Student: The target is a nitroreductase domain-containing protein from Actinomycetes.

Target sequence: MDDPLRTLAAIRATRVFAERPVPRRLVADLVDAARWTGSARNRQPWRFVSVTDPDLRRALARLGQYALPLATAPVALVLLSDSEAGHDTEFDLGRVCQTLVVAAHFAGLGSCPVSLYPEINAVEAAALTGHGHPWRAHHALALGWPGQRPRGRSAIPTGRKDLSDLFTER

Starting minibinder: NKTVKFIRETIPRLFVILSNRNDEFAKRIAKKLIRITLDLQDGKDPKEIMKELLEVIEELKKELPDEKDILEEMEKELKKELKKV

Backbone model:
Amino acid sequence: MDDPLRTLAAIRATRVFAERPVPRRLVADLVDAARWTGSARNRQPWRFVSVTDPDLRRALARLGQYALPLATAPVALVLLSDSEAGHDTEFDLGRVCQTLVVAAHFAGLGSCPVSLYPEINAVEAAALTGHGHPWRAHHALALGWPGQRPRGRSAIPTGRKDLSDLFTER
Amino acid sequence: NKTVKFIRETIPRLFVILSNRNDEFAKRIAKKLIRITLDLQDGKDPKEIMKELLEVIEELKKELPDEKDILEEMEKELKKELKKV
């Protein structure tokens, strides 16, 4: 590995997936690595539900405007957050989600984070996985082997702002 | 939209009631509830959805005696809502 920073910078969401199934053990291994992510006061305010059932994935995909990848990927990994764990909770969820994204990449998998919203949808998504209050599913991760990329434009802007716009020293 | 909102609030409660079992009964009921959720999302008549939920609740009452009180409460709420439609 000659430049790990370039590797991290090159990771992109995958939105087209092969039909090849993902081994259940592989998903468990990703979560086993990611659960070591640090969290405020070590609260570990997360739970993970791996969903492969096509009907359940379709129901989840309707709970966010851009959540279609959950239905088309072979795995939807639902990221539950504890709404009672304090103000750092969703920051901690972002940390563990990005760890899963990087772990998936090293395993040769594509992934796509999606948002489930508004709040009623996040509550419903958690319940679909068997989790009531205090759990919310504000996000999920579509997982699968990368498929053949279709030609065309994304509705989501690409590129990144210049470093000089984002970074200041004092 | 009021009836659809009521159903959307009811179905998740049934999933949570099932969440502590992982046997073939719970898997079968979970599959029924997922199908009902998809049918609602696809615009199936809410009156028919509520009738299906009442059937599910009757099965749940037989298999989950510890949940009988909450299930009977949900059944009453569903029957009341069904009369409005």

Tutor: Every structure and binding outcome here comes from prediction rather than measurement.

Student: Say whether Q41N hurts or helps binding to the target.

Tutor: It hurts badly, in the prediction. Q41, on the binder's second helix, rests against target R62 and hydrogen-bonds to the backbone of target A59. With asparagine, no reliable binding arrangement emerges. It keeps the amide but is a carbon shorter, so it may not reach far enough. The starting design remains the current lead.

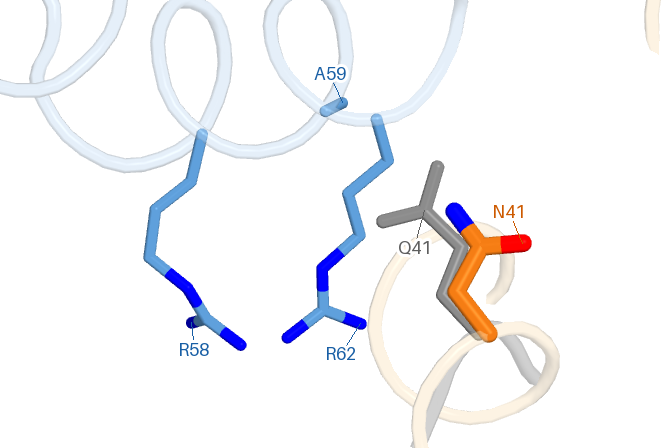
Q41N near target R58, A59 and R62, with the old side chain gray, the new one orange and target residues blue. In every panel, a dashed line is a polar contact in that particular model; the description keeps to bonds found in a majority of the models.

Student: Is the K80E mutant a weaker or stronger partner?

Tutor: Apparently neither; predicted binding is about the same. Position 80 is on the binder's fourth helix, where neither residue keeps in contact with the target, which probably explains why reversing the charge matters so little. The change is not kept.

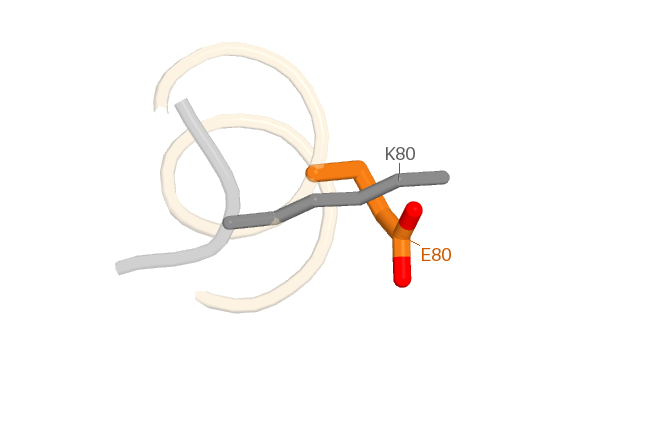
K80E, with no target residue close enough to draw.

Student: Give me a call on L38W: keep, cut, or indifferent?

Tutor: Cut; predicted binding worsens sharply. L38, on the binder's second helix, nestles against target D55, R58 and A59, whereas the mutant has no convincing placement. Tryptophan's double ring is probably too bulky for that spot.

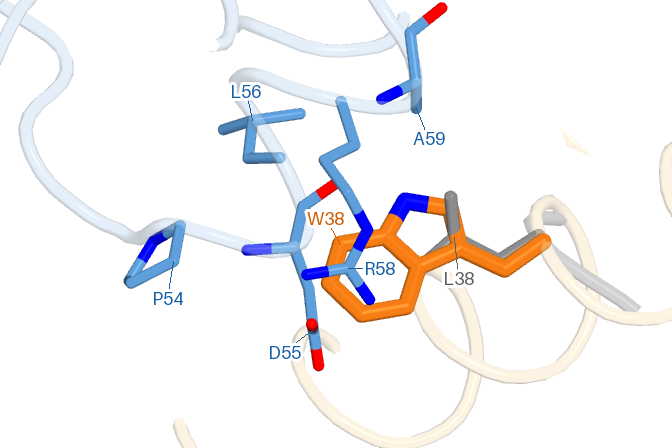
L38W laid onto the earlier design's pose, with target P54, D55, L56, R58 and A59.

Student: How does binding shift, if at all, with V16K?

Tutor: It is predicted to shift far downward. V16, on the binder's first helix, only grazes target A127, H131 and G132, yet lysine leaves the whole complex uncertain. A long, charged side chain may be hard to accommodate where a small nonpolar one sits.

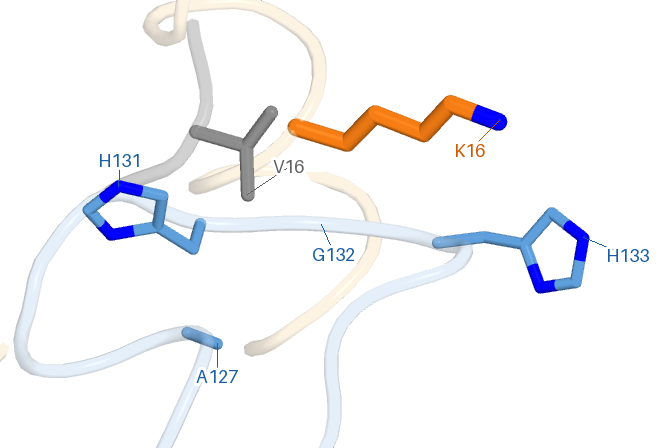
V16K beside target A127, H131, G132 and H133.

Student: Does R8V hurt or help?

Tutor: It hurts predicted binding greatly. From the binder's first helix, R8 hydrogen-bonds to target N121 and forms a salt bridge with target E124. Valine's side chain can do neither, a likely reason the mutant finds no dependable fit.

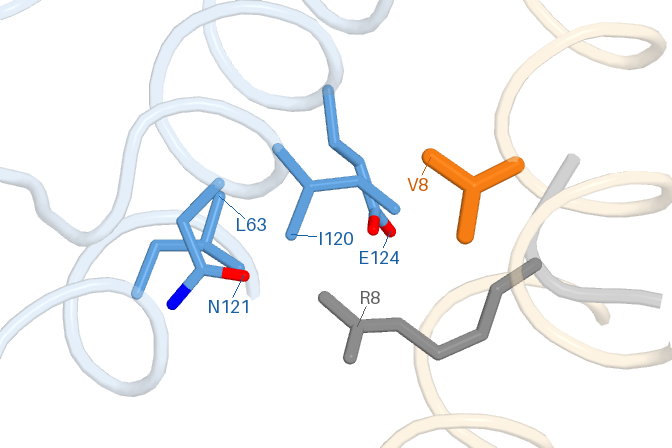
R8V with target L63, I120, N121 and E124.

Student: Does P12L make a weaker or stronger partner?

Tutor: Neither, as modelled. P12, on the binder's first helix, lies against target A127. Leucine retains that contact and reaches target V123, while binder F15 picks up A127 too. The added contact brings no clear benefit, so proline stays in the current lead.

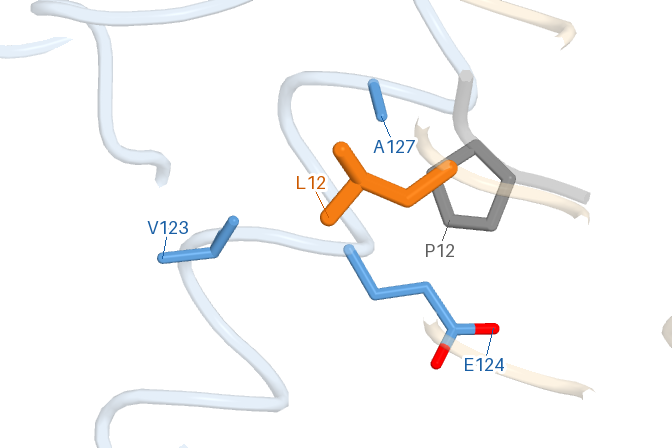
P12L near target V123, E124 and A127.

Student: Keep, cut, or indifferent on D42W?

Tutor: Cut; computed binding is far worse. D42, on the binder's second helix, forms a salt bridge with target R62. Tryptophan removes the negative charge and adds bulk, and either could explain why no trustworthy complex appears.

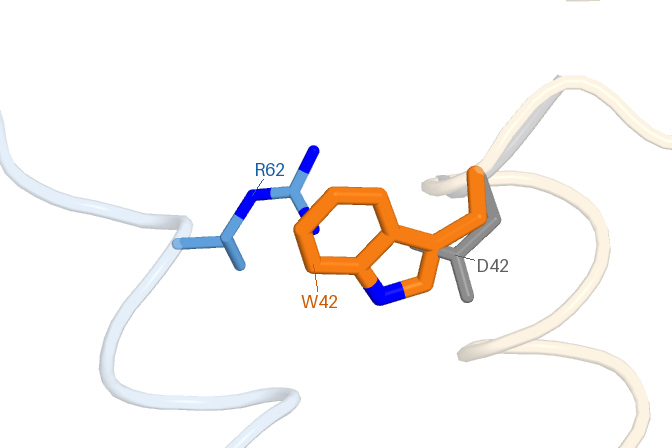
D42W laid onto the earlier design's pose, beside target R62.

Student: Can you tell me how binding shifts, if at all, with D42Q?

Tutor: It shifts downward in the prediction. Neutral glutamine loses the salt bridge to target R62 and makes no lasting contact of its own, though binder F15 gains one with target A127. Since both replacements suffer, aspartate's charge seems to matter.

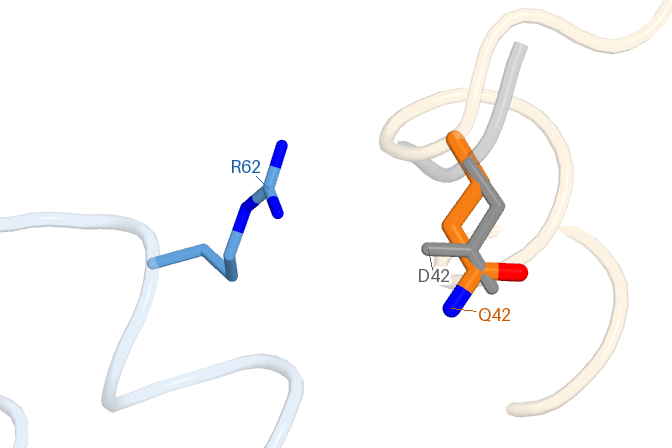
D42Q beside target R62.

Student: Say whether L38K hurts or helps.

Tutor: It is expected to hurt severely. Leucine's fit against target D55, R58 and A59 gives way to an unresolved binding position. Lysine might seem a partner for D55, but it would also bring positive charge near R58. Taken with tryptophan, this suggests a place for a medium-sized hydrophobic residue.

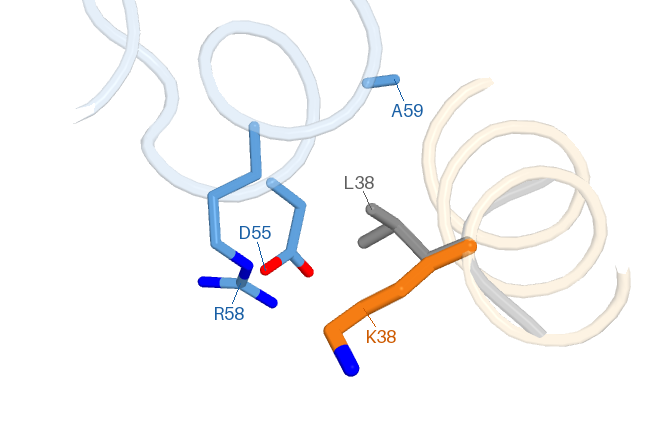
L38K laid onto the earlier design's pose, with target D55, R58 and A59.

Student: Is the P12S mutant a weaker or stronger partner?

Tutor: Much stronger, it appears from the prediction, and it becomes the current lead. Serine only brushes target E124 and A127, but contacts form elsewhere: binder K5 with target I120, binder F15 with target A127, and binder V16 with target G132. Proline disrupts helices, yet leucine also removes it without benefit. Perhaps a small residue other than proline lets the first helix settle better against the target.

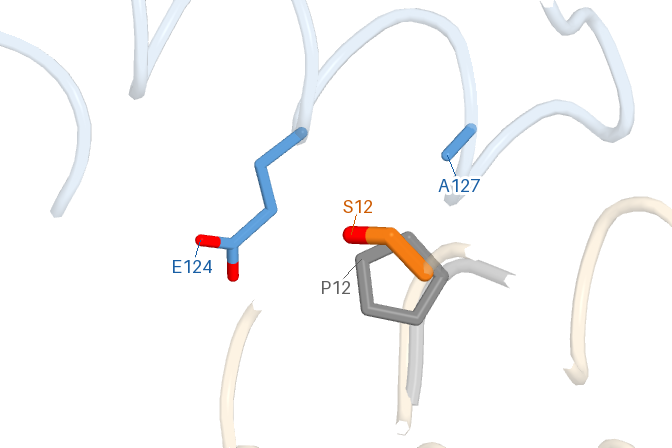
P12S near target E124 and A127.

Student: Give me a call on F15L: keep, cut, or indifferent?

Tutor: Keep; predicted binding improves, making P12S/F15L the current lead. On the binder's first helix, leucine sits against target A127 and L128 just as phenylalanine does, and binder R8 now also presses against target E124. The smaller hydrophobic side chain may fit this nonpolar patch more comfortably.

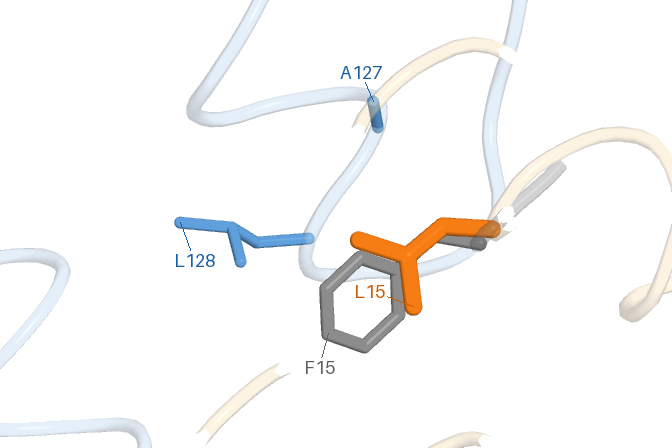
F15L with target A127 and L128.

Student: How does binding shift, if at all, with Q41R?

Tutor: Modelled binding shifts steeply downward. Arginine stays against target R62 and gains a salt bridge with target E124, but loses the hydrogen bond to target A59. Binder R8 also stops leaning on E124. The new arginine may compete with R8, or its charge may sit poorly beside R62.

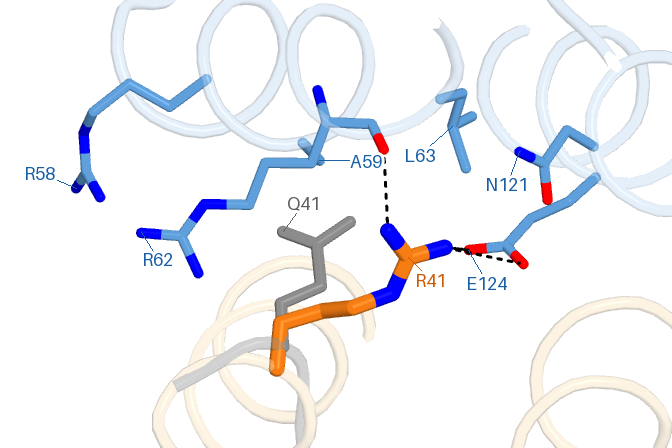
Q41R among target R58, A59, R62, L63, N121 and E124.

Student: Does E9Q hurt or help?

Tutor: Neither, by the prediction. At this position on the binder's first helix, glutamate and glutamine both just skim target I120, so the charge seems unimportant. The current lead is unchanged.

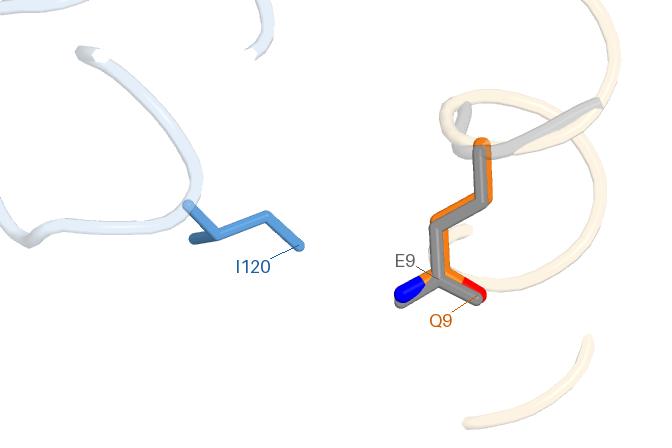
E9Q near target I120.

Student: Is R8N a weaker or stronger partner?

Tutor: Far weaker, as computed. Asparagine still touches target E124, but the salt bridge and the hydrogen bond to target N121 are gone. Binder R35 no longer sits close to the like-charged target R58, which evidently doesn't compensate. Polarity alone seems a poor substitute for arginine's reach and charge.

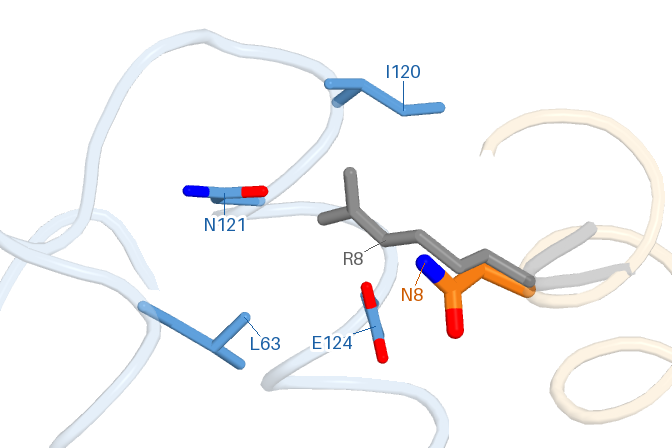
R8N with target L63, I120, N121 and E124.

Student: What is your call on L15N: keep, cut, or indifferent?

Tutor: Cut; predicted binding worsens. Leucine's close contact with target A127 and L128 fades to a light touch on those residues and G130, and binder R8 eases off target E124. Asparagine is near leucine in size, so its polarity is the likely mismatch.

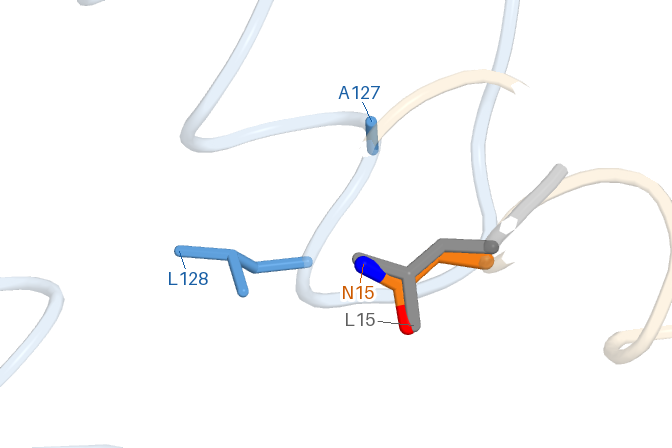
L15N beside target A127 and L128.

Student: Could you tell me whether binding shifts with Q41F?

Tutor: It doesn't shift appreciably in the model, and Q41 stays. Phenylalanine gives up the hydrogen bond to target A59, but preserves the backbone hydrogen bond and packing with target R62, and adds target L63. That nonpolar contact may offset the loss, so the amide appears dispensable.

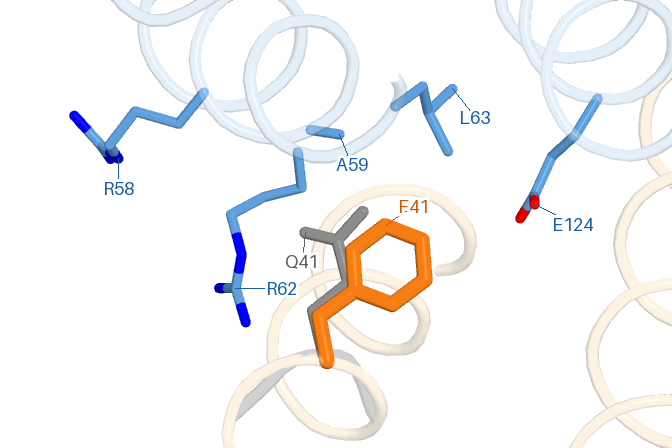
Q41F among target R58, A59, R62, L63 and E124.

Student: Say whether R8M hurts or helps.

Tutor: It hurts predicted binding by a wide margin. Methionine lies against target E124, but offers neither the salt bridge nor the hydrogen bond to target N121. Binder Q41 also loses its backbone hydrogen bond to target R62. Alongside valine and asparagine, this points to arginine's charged tip as the important part.

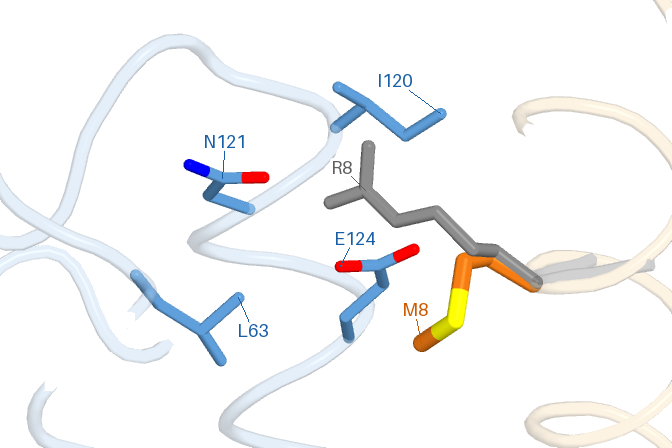
R8M with target L63, I120, N121 and E124.

Student: Is the S19G mutant a weaker or stronger partner?

Tutor: Apparently neither, with predicted binding about level, so S19 stays. On the binder's first helix, serine rests on target G130 and hydrogen-bonds to its backbone. Glycine hardly reaches G130, and binder R8 loses its packing against target E124. The contacts don't explain why these losses cost so little.

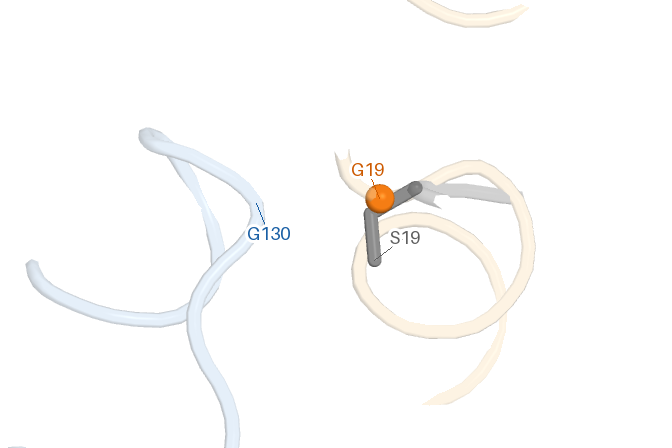
S19G beside target G130.

Student: Which design comes out best overall?

Tutor: P12S/F15L, which is predicted to bind far better than the starting design, with a confidently modelled interface.

Its sequence: NKTVKFIRETISRLLVILSNRNDEFAKRIAKKLIRITLDLQDGKDPKEIMKELLEVIEELKKELPDEKDILEEMEKELKKELKKV

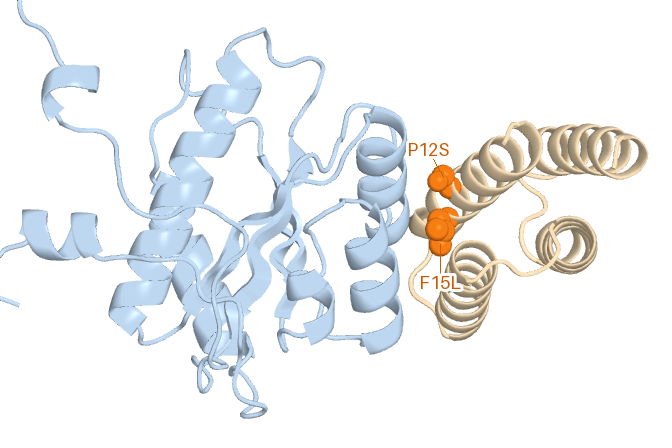
The whole final complex, with the target pale blue, the binder pale orange and the side chains changed by P12S/F15L as orange spheres.

Student: What does this target want from a binder?

Tutor: The predictions favor an interface carried by two binder helices. On the first, they favor arginine at 8, facing target N121 and E124; a small serine at 12; leucine at 15, against target A127 and L128; and compact valine at 16, by target A127 and G132. Binder K5 and S19 add contacts with target I120 and G130, though glycine serves about as well at 19.

On the second helix, they favor leucine at 38, against target D55, R58 and A59; an uncharged residue with enough reach at 41, such as glutamine or phenylalanine; and aspartate at 42, paired with target R62. Binder I34 lies on target D55 and L56, and binder R35 forms a salt bridge with D55, but no mutant tests either.

In the binder, the predictions argue against removing the charge at 8 or 42, placing lysine or arginine as in V16K, L38K or Q41R, crowding 38 with a large ring, shortening 41, or making 15 polar. An extra contact, even a salt bridge, does not by itself improve predicted binding.